Engineer: The target is a DUF1292 domain-containing protein from Bacteroidota.

Target sequence: MNEVFVKKYWEEEEVLFYIHFQNGTAVAQIEISAEGKLFLSVDGPGDENAMLYDQPLSDLDLEEEDFISKEEFEEVWSEKG

Starting nanobody: EVQLVESGGGLVQAGGSLRLSCVASGIDIAGNVLAWYRQPPGNERDWVATIYDDKTKYADSVKGRFTVSRDNAKNTLYLQMNSLEPEDTATYYCWDYQNRIWGQGTLVTVSS

Backbone model:
Amino acid sequence: MNEVFVKKYWEEEEVLFYIHFQNGTAVAQIEISAEGKLFLSVDGPGDENAMLYDQPLSDLDLEEEDFISKEEFEEVWSEKG
Amino acid sequence: EVQLVESGGGLVQAGGSLRLSCVASGIDIAGNVLAWYRQPPGNERDWVATIYDDKTKYADSVKGRFTVSRDNAKNTLYLQMNSLEPEDTATYYCWDYQNRIWGQGTLVTVSS
């Protein structure tokens, strides 16, 4: 299983995204903004106002700095309440 | 335990310059996504600028006039504001995305 974790700031939305990809498909996502923090996953309940990133990993315009460790992702994910 | 403290605000004439500082204590801001927001009197808090790794991003209304930077050795975020206009009058806040904390704010008043 190919696991990739990214952290990317999206200035148009003023949101810091953490995204977990498995085999190029997003399976978990954290959105941090001035308004709060949101956790999404394929196995979680839906949210009318938010959805997982729906494009393949290869479609993101990523730089080397955007890749993070599993440990970094899971540390933030563990704040899920 | 983590605290952000802004300073450098004040009264300035239109066309003038001001440099704001945001000093962090209790946490290291190196590597974090840091932003400036501002709240004009009677209005909502608006995004101003973000610094993220070696990238900076700016709201259209401040591009070319404001510069965000940081000094990791001093654990400090800066906002250099040039060519100030009365519309820049606001309380300016720093924000750390990873720690999800705000500073207390510093008031900037730009007189015509």

Analyst: All structures and outcomes here are computed by structure prediction, and none is measured experimentally.

Engineer: Numbering each chain sequentially, what does Y to R at position 52, in the binder's CDR2, do?

Analyst: Predicted binding is far weaker. The tyrosine rests against target Y9, and with arginine the complex cannot be placed reliably. That suggests the aromatic contact matters, so tyrosine stays.

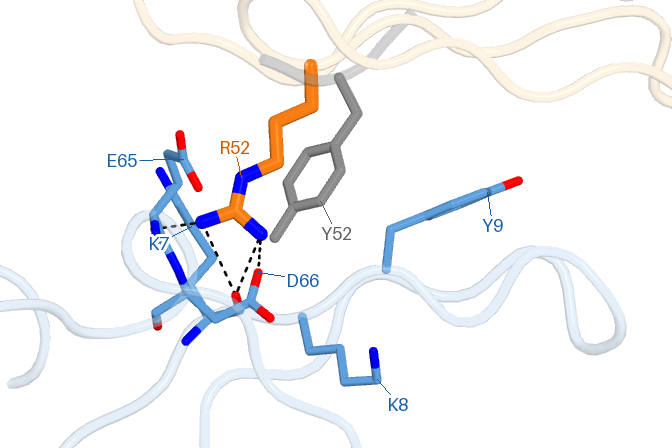
Y to R at position 52 near target Y9 and D66, with the old side chain gray, the new one orange and target residues blue. Only one of the repeated predictions is pictured each time, with dashes for its possible hydrogen bonds; some don't hold up in repeat predictions, and the text doesn't count them.

Engineer: And D to E at position 54, in the same loop?

Analyst: Predicted binding is essentially unchanged. The aspartate sits near the like charge of target E65, while glutamate makes no lasting contact. Easing that proximity brings no evident gain, and the baseline stands.

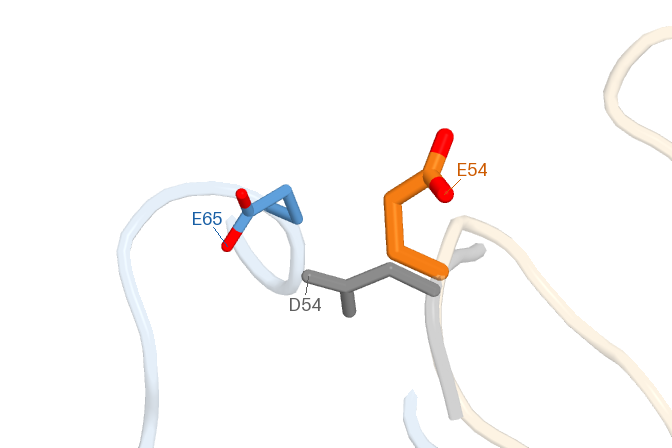
D to E at position 54, with target E65.

Engineer: What about K to E at position 55?

Analyst: This makes predicted binding much weaker. The CDR2 lysine forms a salt bridge with target E63, and the variant has no dependable pose. Reversing the charge probably turns attraction to this acidic patch into repulsion.

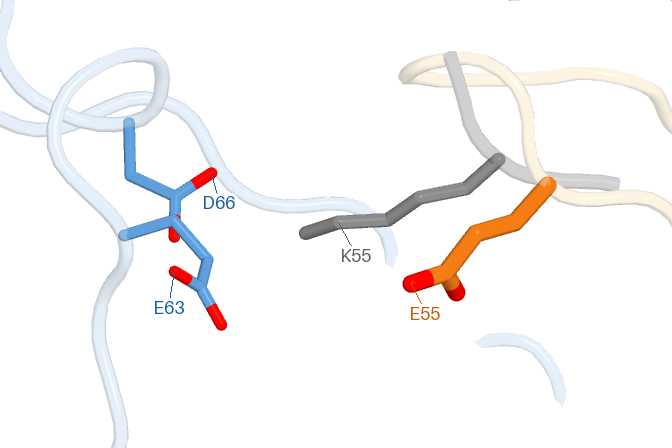
K to E at position 55, with target E63 and D66.

Engineer: How does D to P at position 53 fare?

Analyst: Much weaker binding is predicted, with no trustworthy placement. The CDR2 aspartate lies near target D66, so removing its charge might seem helpful. But proline also restricts the backbone and may distort the loop.

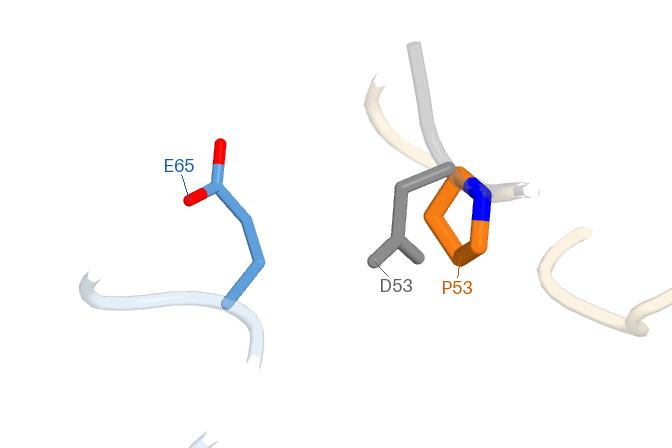
D to P at position 53, overlaid on the earlier design's pose, with target E65.

Engineer: And D to E at position 53?

Analyst: Again predicted binding is far weaker, and the pose is uncertain. The charge near target D66 is preserved, so the contacts don't explain it. Perhaps the loop's shape depends on aspartate, which stays.

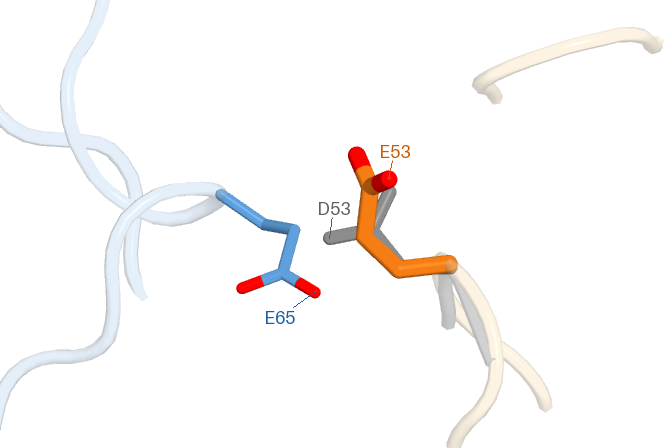
D to E at position 53, overlaid on the earlier design's pose, with target E65.

Engineer: What happens with K to R at position 55?

Analyst: Predicted binding is stronger. Lysine paired with target E63, whereas arginine lies against E63 and forms a salt bridge with D66. Its broad, charged tip likely suits this acidic cluster. Binder R100 also gains hydrogen bonds to the target backbone at S33 and A34. The mutation joins the baseline.

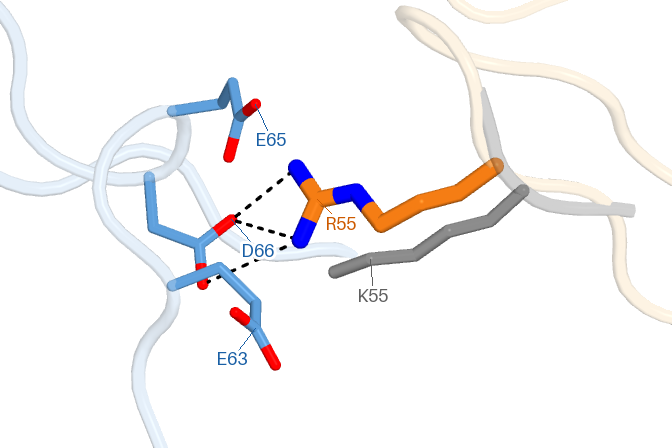
K to R at position 55, with target E63, E65 and D66.

Engineer: With that baseline, what does Y to R at position 52 do?

Analyst: It leaves predicted binding far weaker, as before. The tyrosine that met target Y9 is gone, and no convincing pose emerges. Even near acidic residues, positive charge apparently cannot replace this ring.

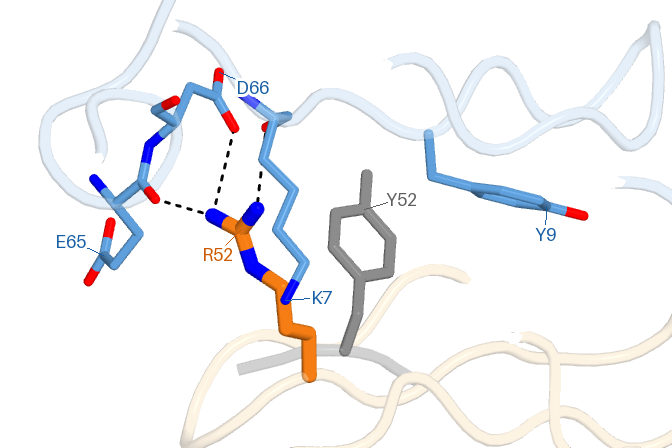
Y to R at position 52, with target K7, Y9, E65 and D66.

Engineer: How about K to Y at position 57, also in CDR2?

Analyst: Stronger binding is predicted. The salt bridge to target E11 is lost, but tyrosine still touches E11 and adds Y9, so a broad ring seems more useful here than charge. Binder Y52 gains hydrogen bonds to target D66 and the K7 backbone, while binder R100 loses its bond to A34. The baseline now includes Y57.

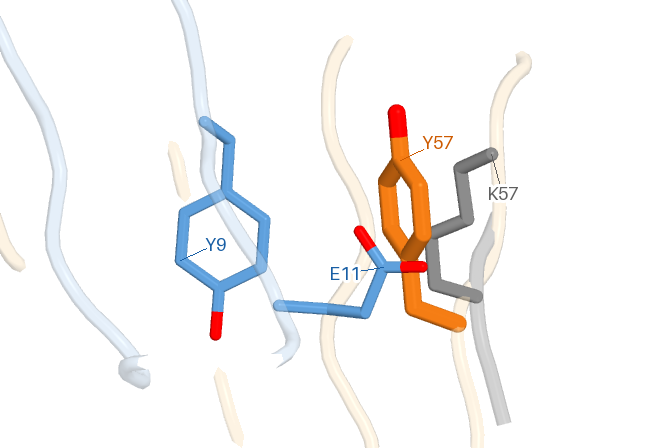
K to Y at position 57, with target Y9 and E11.

Engineer: In CDR3, what comes of Q to E at position 98?

Analyst: Predicted binding is about the same. Glutamate keeps glutamine's contact with target L16 and adds a salt bridge to K7, while binder Y97 loses touch with target V15. These may offset each other, and glutamine remains.

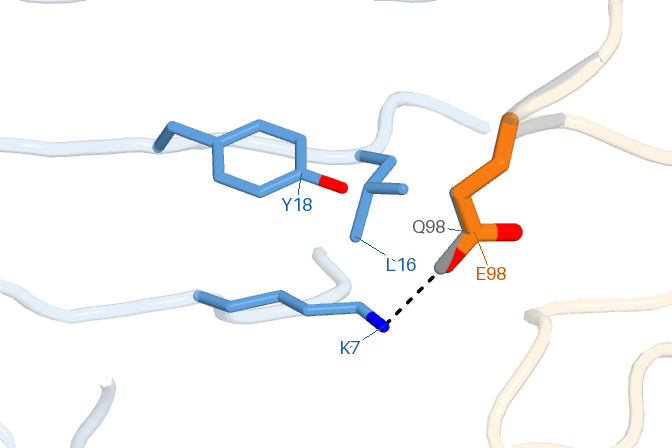
Q to E at position 98, with target K7, L16 and Y18.

Engineer: And Y to L at position 52?

Analyst: Predicted binding becomes weaker. Tyrosine lies against target K7 and Y9 and hydrogen-bonds to D66 and the K7 backbone, while leucine only grazes Y9 and L16. Binder V33 also loses contact with Y9. Hydrophobicity alone seems insufficient, so tyrosine is kept.

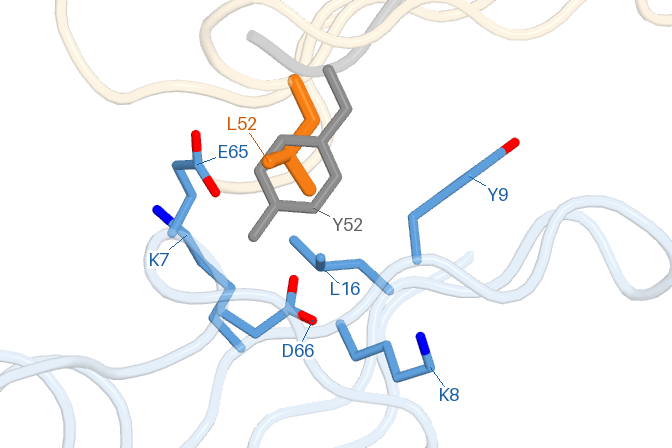
Y to L at position 52, with target K7, Y9, L16 and D66.

Engineer: What does R to G at position 55 do?

Analyst: The prediction is much weaker binding. Arginine's contact with target E63 and salt bridge to D66 vanish, and glycine holds nothing consistently. The patch appears to need a long, positive side chain, so arginine stays.

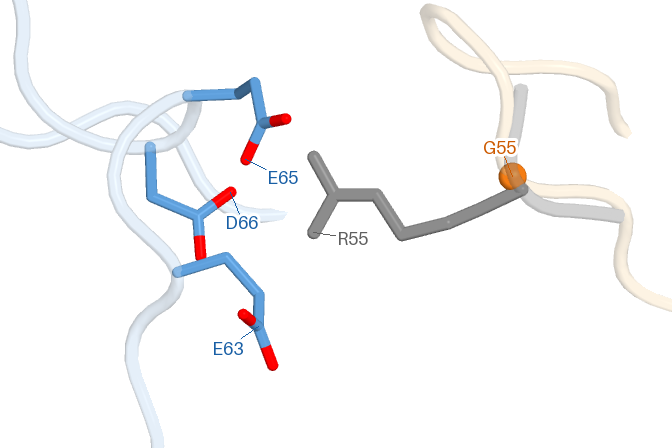
R to G at position 55, with target E63, E65 and D66.

Engineer: How does R to Y at position 100, in CDR3, turn out?

Analyst: Predicted binding is stronger. Arginine lay against target I32 and K37. Tyrosine keeps those contacts, extends to S33 and G36, and hydrogen-bonds to the backbone of both. Closer fit and the removal of a positive charge beside K37 plausibly outweigh losses elsewhere, including binder Y37's hydrogen bond to target E14. This becomes the baseline.

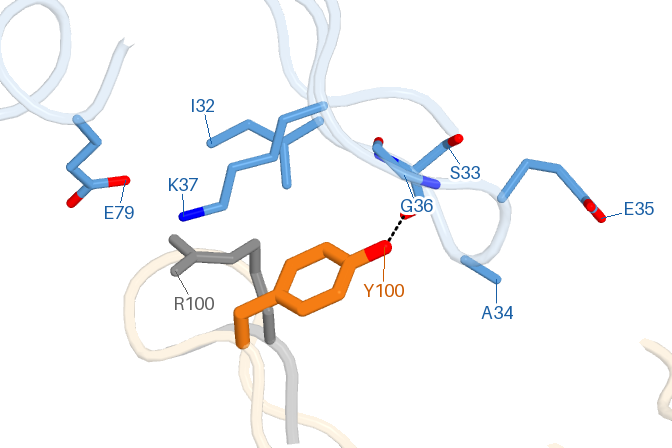
R to Y at position 100, with target I32, S33, G36 and K37.

Engineer: What about T to L at position 50, in CDR2?

Analyst: Far weaker binding is predicted. Leucine still touches target Y9 but cannot make threonine's hydrogen bond to it. Binder Y97 loses its own bond to Y9, and binder V33 its contact there. The larger, nonpolar side chain probably disturbs this arrangement, and threonine stays.

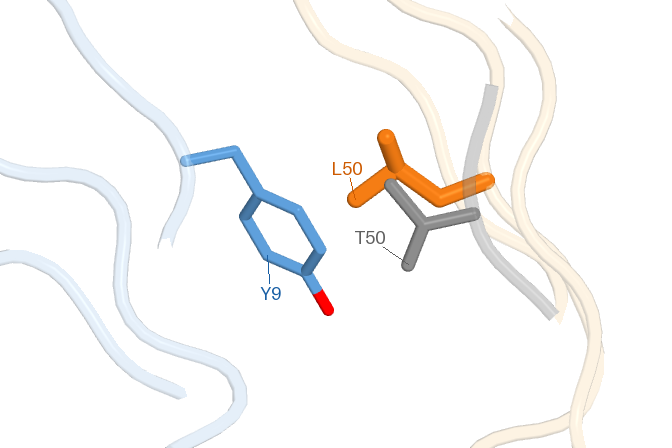
T to L at position 50, with target Y9.

Engineer: And Q to E at position 98 on the current baseline?

Analyst: Predicted binding again holds level. Glutamate forms a salt bridge with target K7, but gives up glutamine's contact with L16 and sits near the like-charged E72. The trade looks even, so the baseline is unchanged.

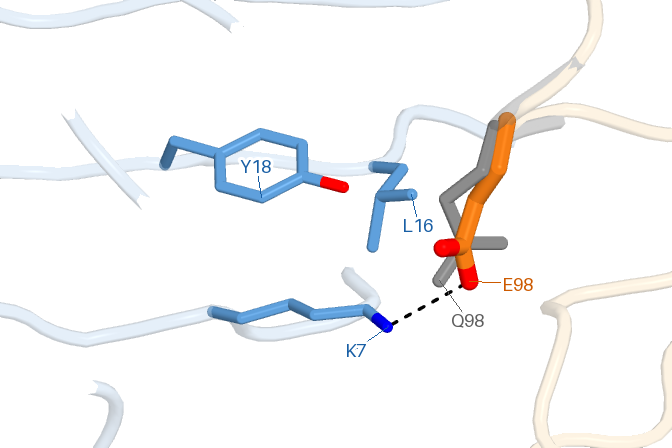
Q to E at position 98, with target K7, L16 and Y18.

Engineer: What happens with Y to H at position 57?

Analyst: It gives weaker predicted binding. Histidine touches target Y9 and E11 as tyrosine does, and even hydrogen-bonds to E11, but binder Y52 loses contact with Y9. The larger ring may better support the packing there, and it is retained.

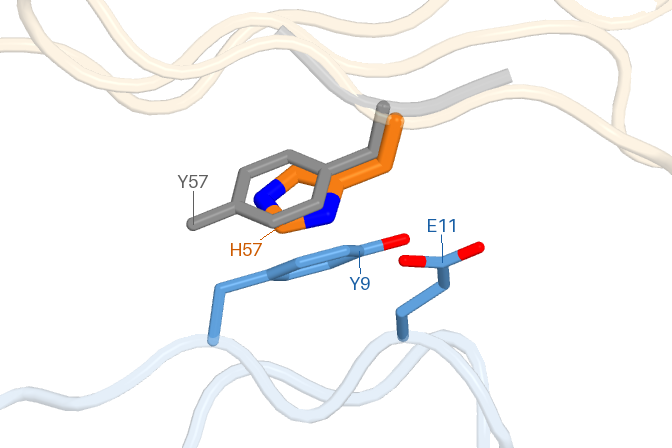
Y to H at position 57, with target Y9 and E11.

Engineer: And Y to W at position 97, in CDR3?

Analyst: Predicted binding is much weaker. Tryptophan still meets target Y9, E14, L16 and I32, but loses tyrosine's V15 contact and its hydrogen bonds to Y9 and the E14 backbone. Binder W95 also leaves target S33 and A34. The site seems to need tyrosine's size and hydroxyl.

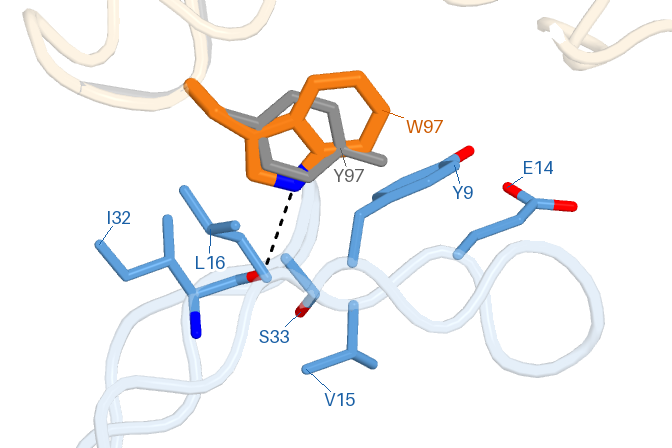
Y to W at position 97, with target Y9, E14, V15, L16 and I32.

Engineer: Which design is best overall?

Analyst: The one carrying K to R at position 55, K to Y at position 57 and R to Y at position 100. Its predicted binding is far stronger than the starting nanobody's, with moderate confidence in the modelled interface.

Final sequence: EVQLVESGGGLVQAGGSLRLSCVASGIDIAGNVLAWYRQPPGNERDWVATIYDDRTYYADSVKGRFTVSRDNAKNTLYLQMNSLEPEDTATYYCWDYQNYIWGQGTLVTVSS

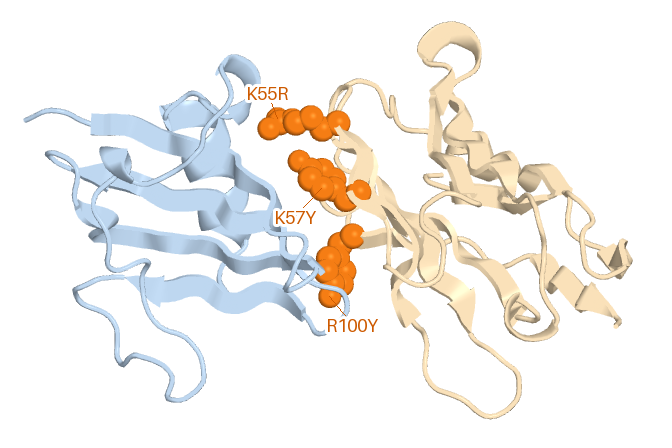
The whole final complex, with the target pale blue, the binder pale orange and side chains that differ from the start as orange spheres.

Engineer: What does this target want from a binder?

Analyst: The predictions favor surrounding target Y9 with tyrosines at binder positions 52, 57 and 97, plus a small hydrogen-bonding threonine at 50. They favor arginine at 55 for the acidic E63 and D66, and tyrosine at 100 along target I32 to K37. Binder V33, Y37, W47, W95 and W102 add packing, though they are untested.

Positions 54 and 98 tolerate glutamate without gain, while 53 is best left as aspartate despite its acidic neighbors. The predictions argue against glutamate or glycine at 55, leucine at 50, and trading the tyrosines around Y9 for charged, aliphatic or differently sized aromatic side chains.